# Designing a minibinder against an Oceanospirillales sulfotransferase family protein

Target, a sulfotransferase family protein from Oceanospirillales (possibly one domain of it): MISHKHRCLFIHIPKCAGTSIEHALGHFDGAESEFGGQDHRTMRTLEETGFSLNMFNSRENMSELGRRWRSKRTAHRHSNKNIRLTPEQYRDYFKFTVVRSPWARVFSVYKYSLKGDPGKVFKGTGLPRDNSFERFVDVYLGHGLLRSQMHWLKDFNGGLPYDFICKFENLHEDFKVACIKMGIEPVELPHKLQSQTADYHEHYNDELIERVGEFYREEVNLFGYCYE

Starting binder: KITKEELEKFLEALEKMMNSVDFSEDTFKNLTEFYERMKKLAEDNDDSDDFDFEDMMFLLMFFQALIIMLASGNELDEDEWEEYFDLL

All structures and binding effects here are computed predictions; none has been measured.

## Round 1

The starting design is the running best. In the binder, loop residue D50 grazes target R73, F58 on helix 3 packs against target F51, L65 and W69, and E80 on helix 4 forms a salt bridge with target R59. True or false: D50S + F58V + E80K strengthens binding.

Prediction: False; binding gets weaker, and no reliable pose emerges. Valine may underfill the hydrophobic patch and lysine may repel R59, but the effects cannot be separated.

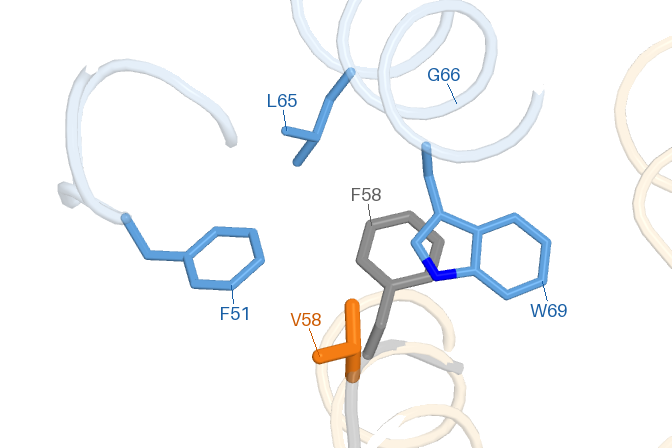
F58V overlaid on the earlier pose near target F51, L65, G66 and W69, with the old side chain gray, the new one orange and target residues blue. Each close-up shows one of several predicted models, with close polar atoms joined by dashes; only those that persist from model to model count as bonds in the text.

## Round 2

Would F58E alone, replacing the ring that lies against target F51, L65 and W69, hurt how this binder sticks?

Prediction: Yes, it is predicted to hurt. The binder's placement becomes uncertain, probably because a charged carboxylate suits these nonpolar neighbors poorly.

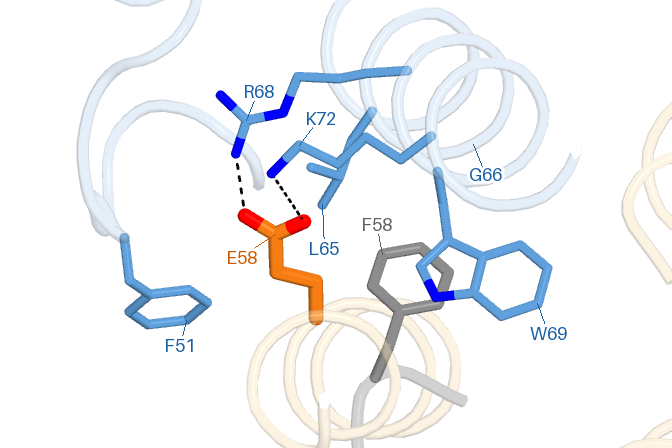
F58E with target F51, L65, G66, R68, W69 and K72.

## Round 3

Binder A65, on helix 3, nestles against target F56 and M62, while F58 meets target F51, L65 and W69. Does F58Y + A65S cost us anything in binding?

Prediction: Yes, binding is expected to suffer, and the model cannot settle on a pose. Each edit adds a hydroxyl to a hydrophobic contact, so either could be responsible.

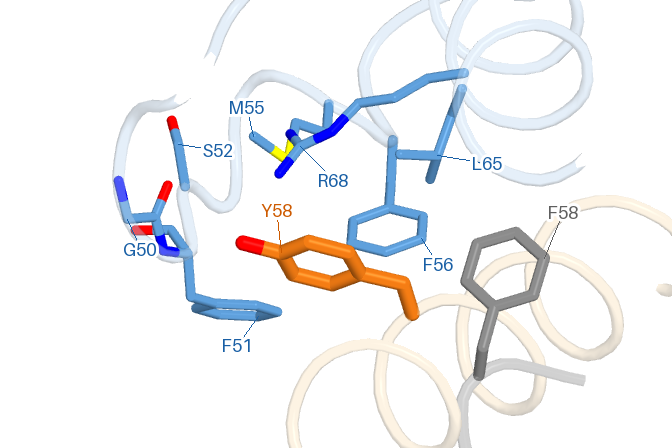
F58Y with target G50, F51, S52, M55, F56, L65 and R68.

## Round 4

Predict the consequence of F58L for target engagement, again at the position facing target F51, L65 and W69.

Prediction: Probably weaker engagement, with no dependable pose. Leucine is hydrophobic too, which suggests that the patch also needs phenylalanine's size or flat shape.

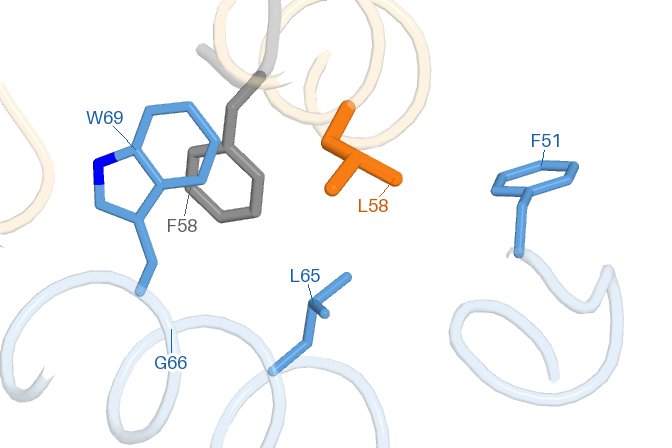
F58L with target F51, L65, G66 and W69.

## Round 5

Binder L66, on helix 3, rests against target M62. Evaluate L66F: better binder, worse binder, or equivalent?

Prediction: Better binder, and the new running best. F66 still meets M62, and its broad ring may cover the methionine more fully. Binder F62 gains contact with target G66, and binder D86 a backbone hydrogen bond to target R70. Some contacts go, including binder D55's salt bridge to target R73.

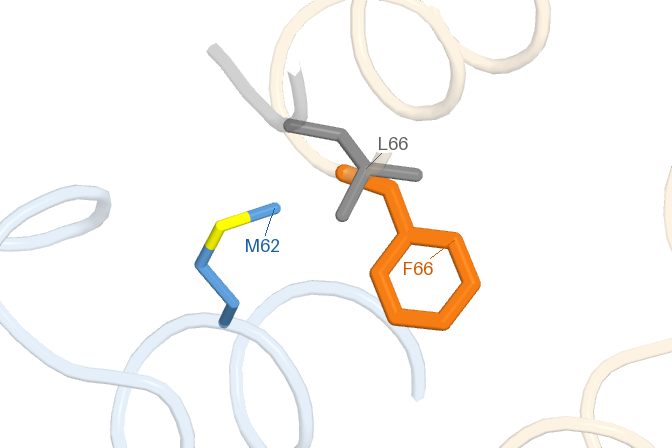
L66F with target M62.

## Round 6

Among the binder's loop residues, D50 brushes target R73 and R77, and N74 brushes target R59. True or false: D50E + N74D strengthens binding.

Prediction: False; modelled binding gets weaker. E50 and D74 only skim R73 and R59 respectively, and neither acid forms a salt bridge. The contacts do not explain the decline.

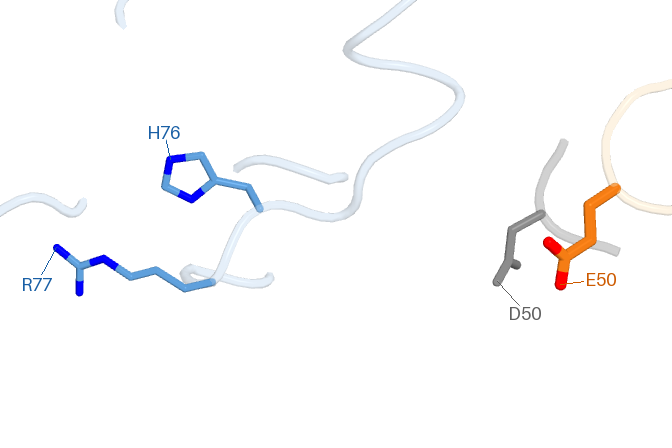
D50E with target H76 and R77.

## Round 7

Binder E75, in a loop, makes a backbone hydrogen bond to target R59, and E78 on helix 4 grazes target G124. Would E75K + E78Q hurt binding?

Prediction: Yes, it is predicted to hurt badly, leaving no trustworthy pose. Removing two acids and adding a lysine near R59 may spoil the charge match.

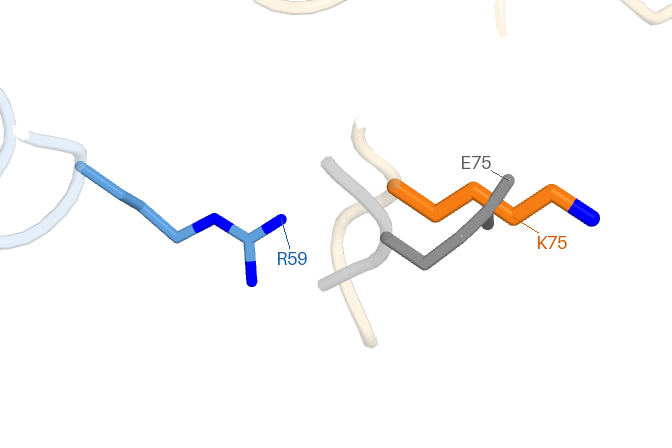
E75K with target R59.

## Round 8

On binder helix 3, D55 lies against target W69 and R73, and F58 against target F51, L65 and W69. On helix 4, E83 forms salt bridges with target R67 and R147. Does D55T + F58H + E83D cost us anything?

Prediction: Yes, a great deal of predicted binding is lost, along with any clear pose. A missing charge, a more polar ring and a shorter acid could each contribute.

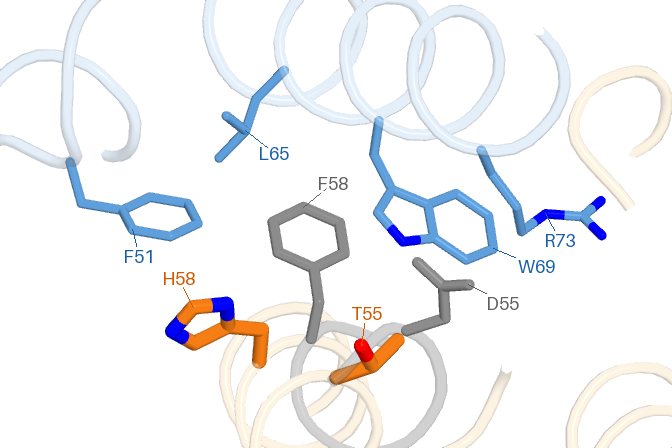
D55T and F58H overlaid on the earlier pose, with target F51, L65, W69 and R73.

## Round 9

On binder helix 4, D79 skims target K123 and H143, and Y84 hydrogen-bonds to the target backbone at R59 and S63. Binder F58 covers target F51, L65 and W69. Predict the consequence of F58V + D79Y + Y84L for engagement.

Prediction: Probably much weaker engagement, with the pose unresolved. Losing both interface rings plausibly leaves gaps, though no edit is isolated.

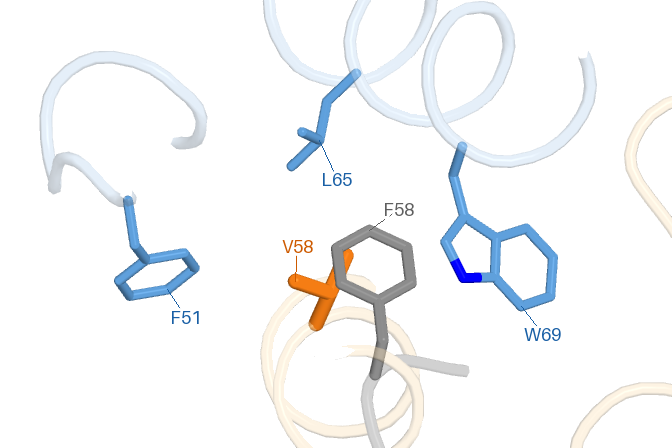
F58V with target F51, L65 and W69.

## Round 10

Binder E15, on helix 1, has no lasting target contact. Binder M69, on helix 3, touches target R59 and M62, while Y84 hydrogen-bonds to the backbone at target R59 and S63. Evaluate E15K + M69L + Y84F: better, worse, or equivalent?

Prediction: Better binder, so all three edits join the running best. L69 adds contact with target S58, F84 lies against target R59, M62 and S63, and K15 still makes no lasting contact. Closer nonpolar packing may outweigh the lost hydrogen bonds, but the credit belongs to the set.

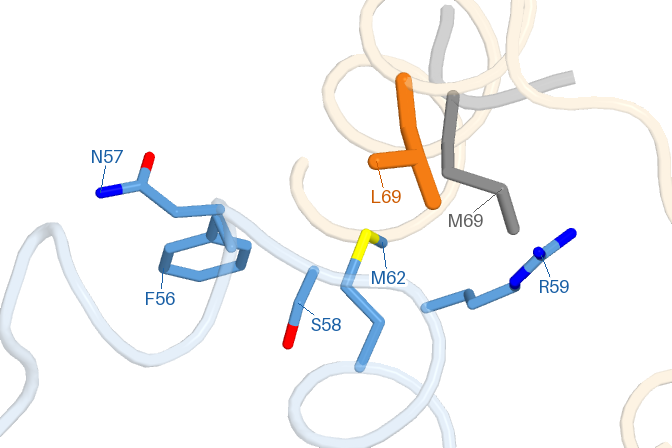
M69L with target F56, N57, S58, R59 and M62.

## Round 11

Binder D55 hydrogen-bonds to target W69 and touches R73. Binder F62, also on helix 3, covers target M62 and G66, and D86 on helix 4 makes a backbone hydrogen bond to target R70. True or false: D55E + F62A + D86N strengthens binding.

Prediction: False; computed binding is far weaker, and no pose is convincing. Trimming F62 to a methyl group may open a cavity, although the other edits could also matter.

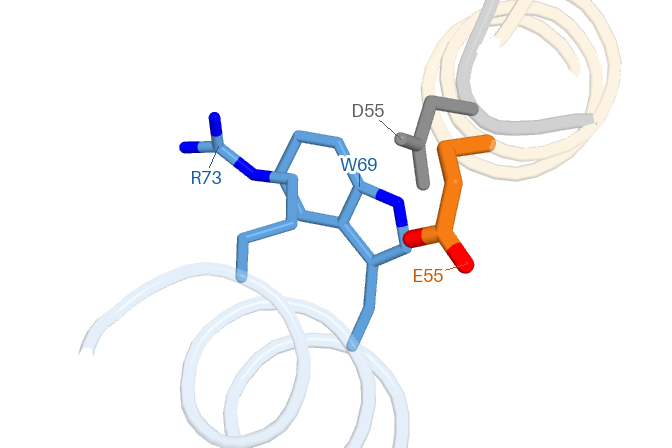
D55E overlaid on the earlier pose, with target W69 and R73.

## Round 12

Binder L69 contacts target S58, R59 and M62, and F84 contacts target R59, M62 and S63. Binder L87, on helix 4, sits against target G66 and R67. Would L69M + F84Y + L87D hurt binding?

Prediction: Yes, it is predicted to hurt severely, with no secure placement. M69 and Y84 both appeared in earlier docked designs, so suspicion falls on the charge replacing L87, without proof.

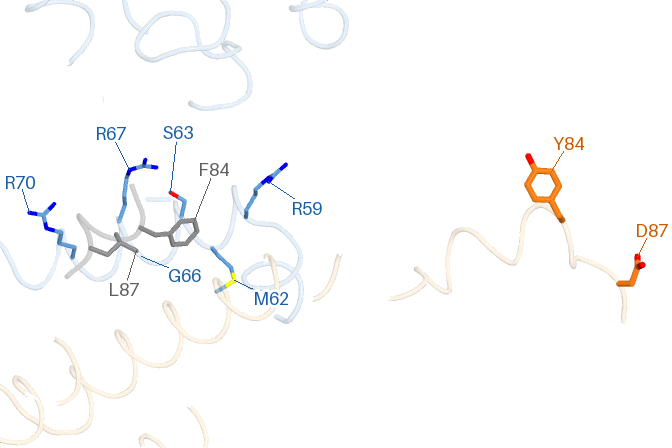
L87D and F84Y overlaid on the earlier pose, with target R59, M62, S63, G66, R67 and R70.

## Round 13

The binder's own F51, in a loop, leans on target W69 and R73, while its Q64 on helix 3 has no persistent contact. Does F51Y + Q64H cost us anything?

Prediction: Yes, some modelled binding is lost. Y51 keeps both partners and H64 finds none. Binder D50 and D55 gain polar links to target R73, while binder L87 leaves target R67. These shifts offer no clear explanation.

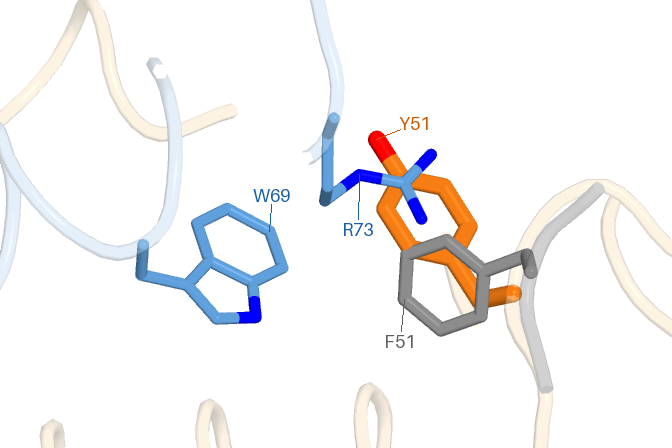
Binder F51Y with target W69 and R73.

## Round 14

Binder F66 lies against target M62. Predict the consequence of F66I for engagement.

Prediction: Probably weaker engagement. I66 hardly reaches M62, and binder L69 loses that contact too. Binder F62 and D55 also shed packing, though L87 gains target W69. As with leucine, a smaller side chain seems to cover M62 less well.

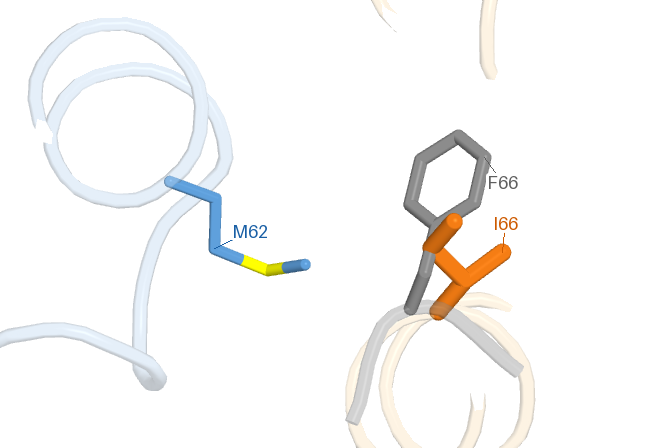
F66I with target M62.

## Round 15

Binder F58 meets target F51, L65 and W69, E75 makes a backbone hydrogen bond to target R59, and F84 meets target R59, M62 and S63. Evaluate F58Y + E75V + F84Y: better, worse, or equivalent?

Prediction: A much worse binder, lacking a credible pose. The hydroxyl at 58 and the lost acid near R59 are both plausible causes.

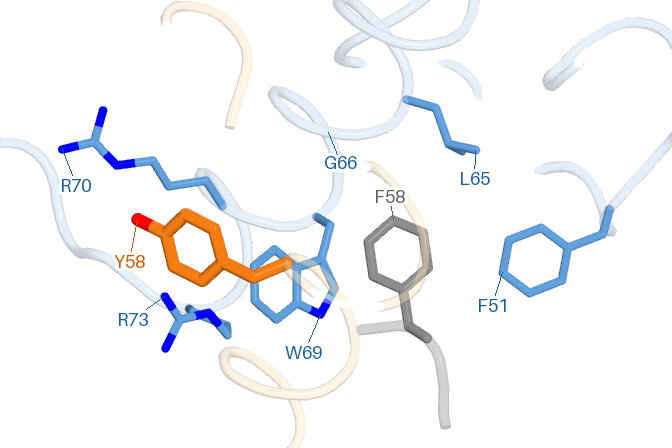
F58Y overlaid on the earlier pose, with target F51, L65, G66, W69, R70 and R73.

## Round 16

Binder D52, in a loop, makes no regular contact, and D86 has a backbone hydrogen bond to target R70. True or false: D52T + D86G strengthens binding.

Prediction: True, predicted binding improves, and both edits enter the running best. T52 has no regular partner either, and G86 only grazes R70. Binder L41 on helix 2 replaces binder F51 against target W69 and R73, and binder D50 gains a backbone hydrogen bond to R73. The benefit may therefore be indirect.

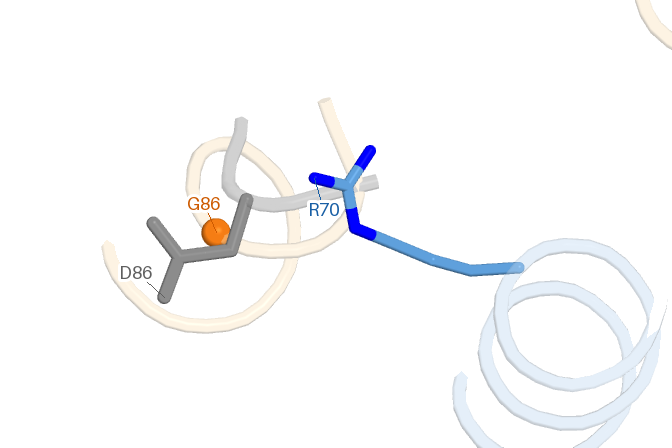
D86G with target R70.

## Round 17

Binder L69 is packed against target S58, R59 and M62. Would L69Q hurt binding?

Prediction: No, likely no real effect, and the running best keeps leucine. Q69 still touches S58 and M62 and adds backbone hydrogen bonds with target F56 and R59. Binder N74 also bonds to R59, but binder E80 loses its salt bridge there. The gains and losses may cancel.

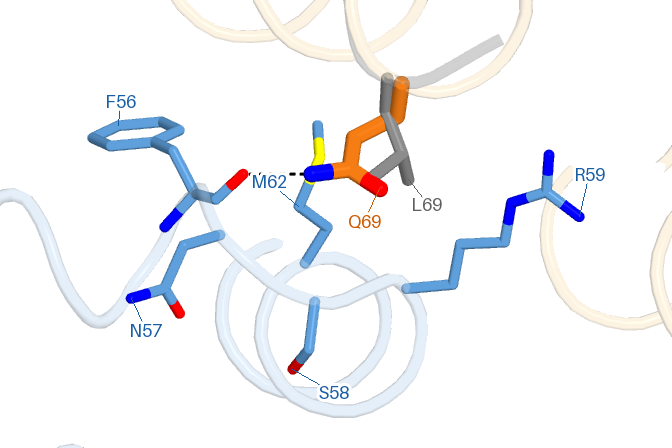
L69Q with target F56, N57, S58, R59 and M62.

## What the predictions favor

The best design comes from round 16 and carries E15K + D52T + L66F + M69L + Y84F + D86G. It is predicted to bind far better than the start, with a confidently modelled interface.

Final binder: KITKEELEKFLEALKKMMNSVDFSEDTFKNLTEFYERMKKLAEDNDDSDDFTFEDMMFLLMFFQAFIILLASGNELDEDEWEEFFGLL

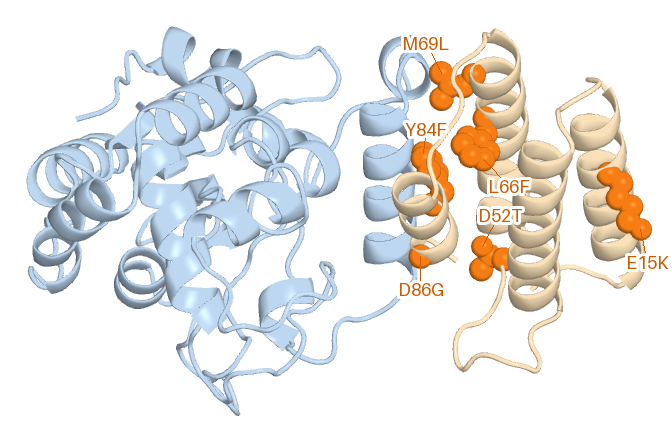
The final complex, with the target pale blue, the binder pale orange and side chains that differ from the start as orange spheres.

The predictions favor a hydrophobic core, built mainly from binder helix 3. Phenylalanine suits position 58, facing target F51, L65 and W69, and every variant that replaces it fares worse. At 66, facing target M62, phenylalanine beats leucine and isoleucine. Binder F62, A65, F84 and L87 extend this surface, although their edits are tested only in combination. Position 69 accepts leucine or glutamine.

Around that core, the modelled interface pairs acids with arginines: binder D55 with target R73, E80 with R59, and E83 with R67 and R147. Extra acid is not automatically helpful, as round 6 shows. The predictions argue against shrinking the interface rings, putting polar groups into the hydrophobic core, and placing lysine near target R59, though that last warning rests on combined edits.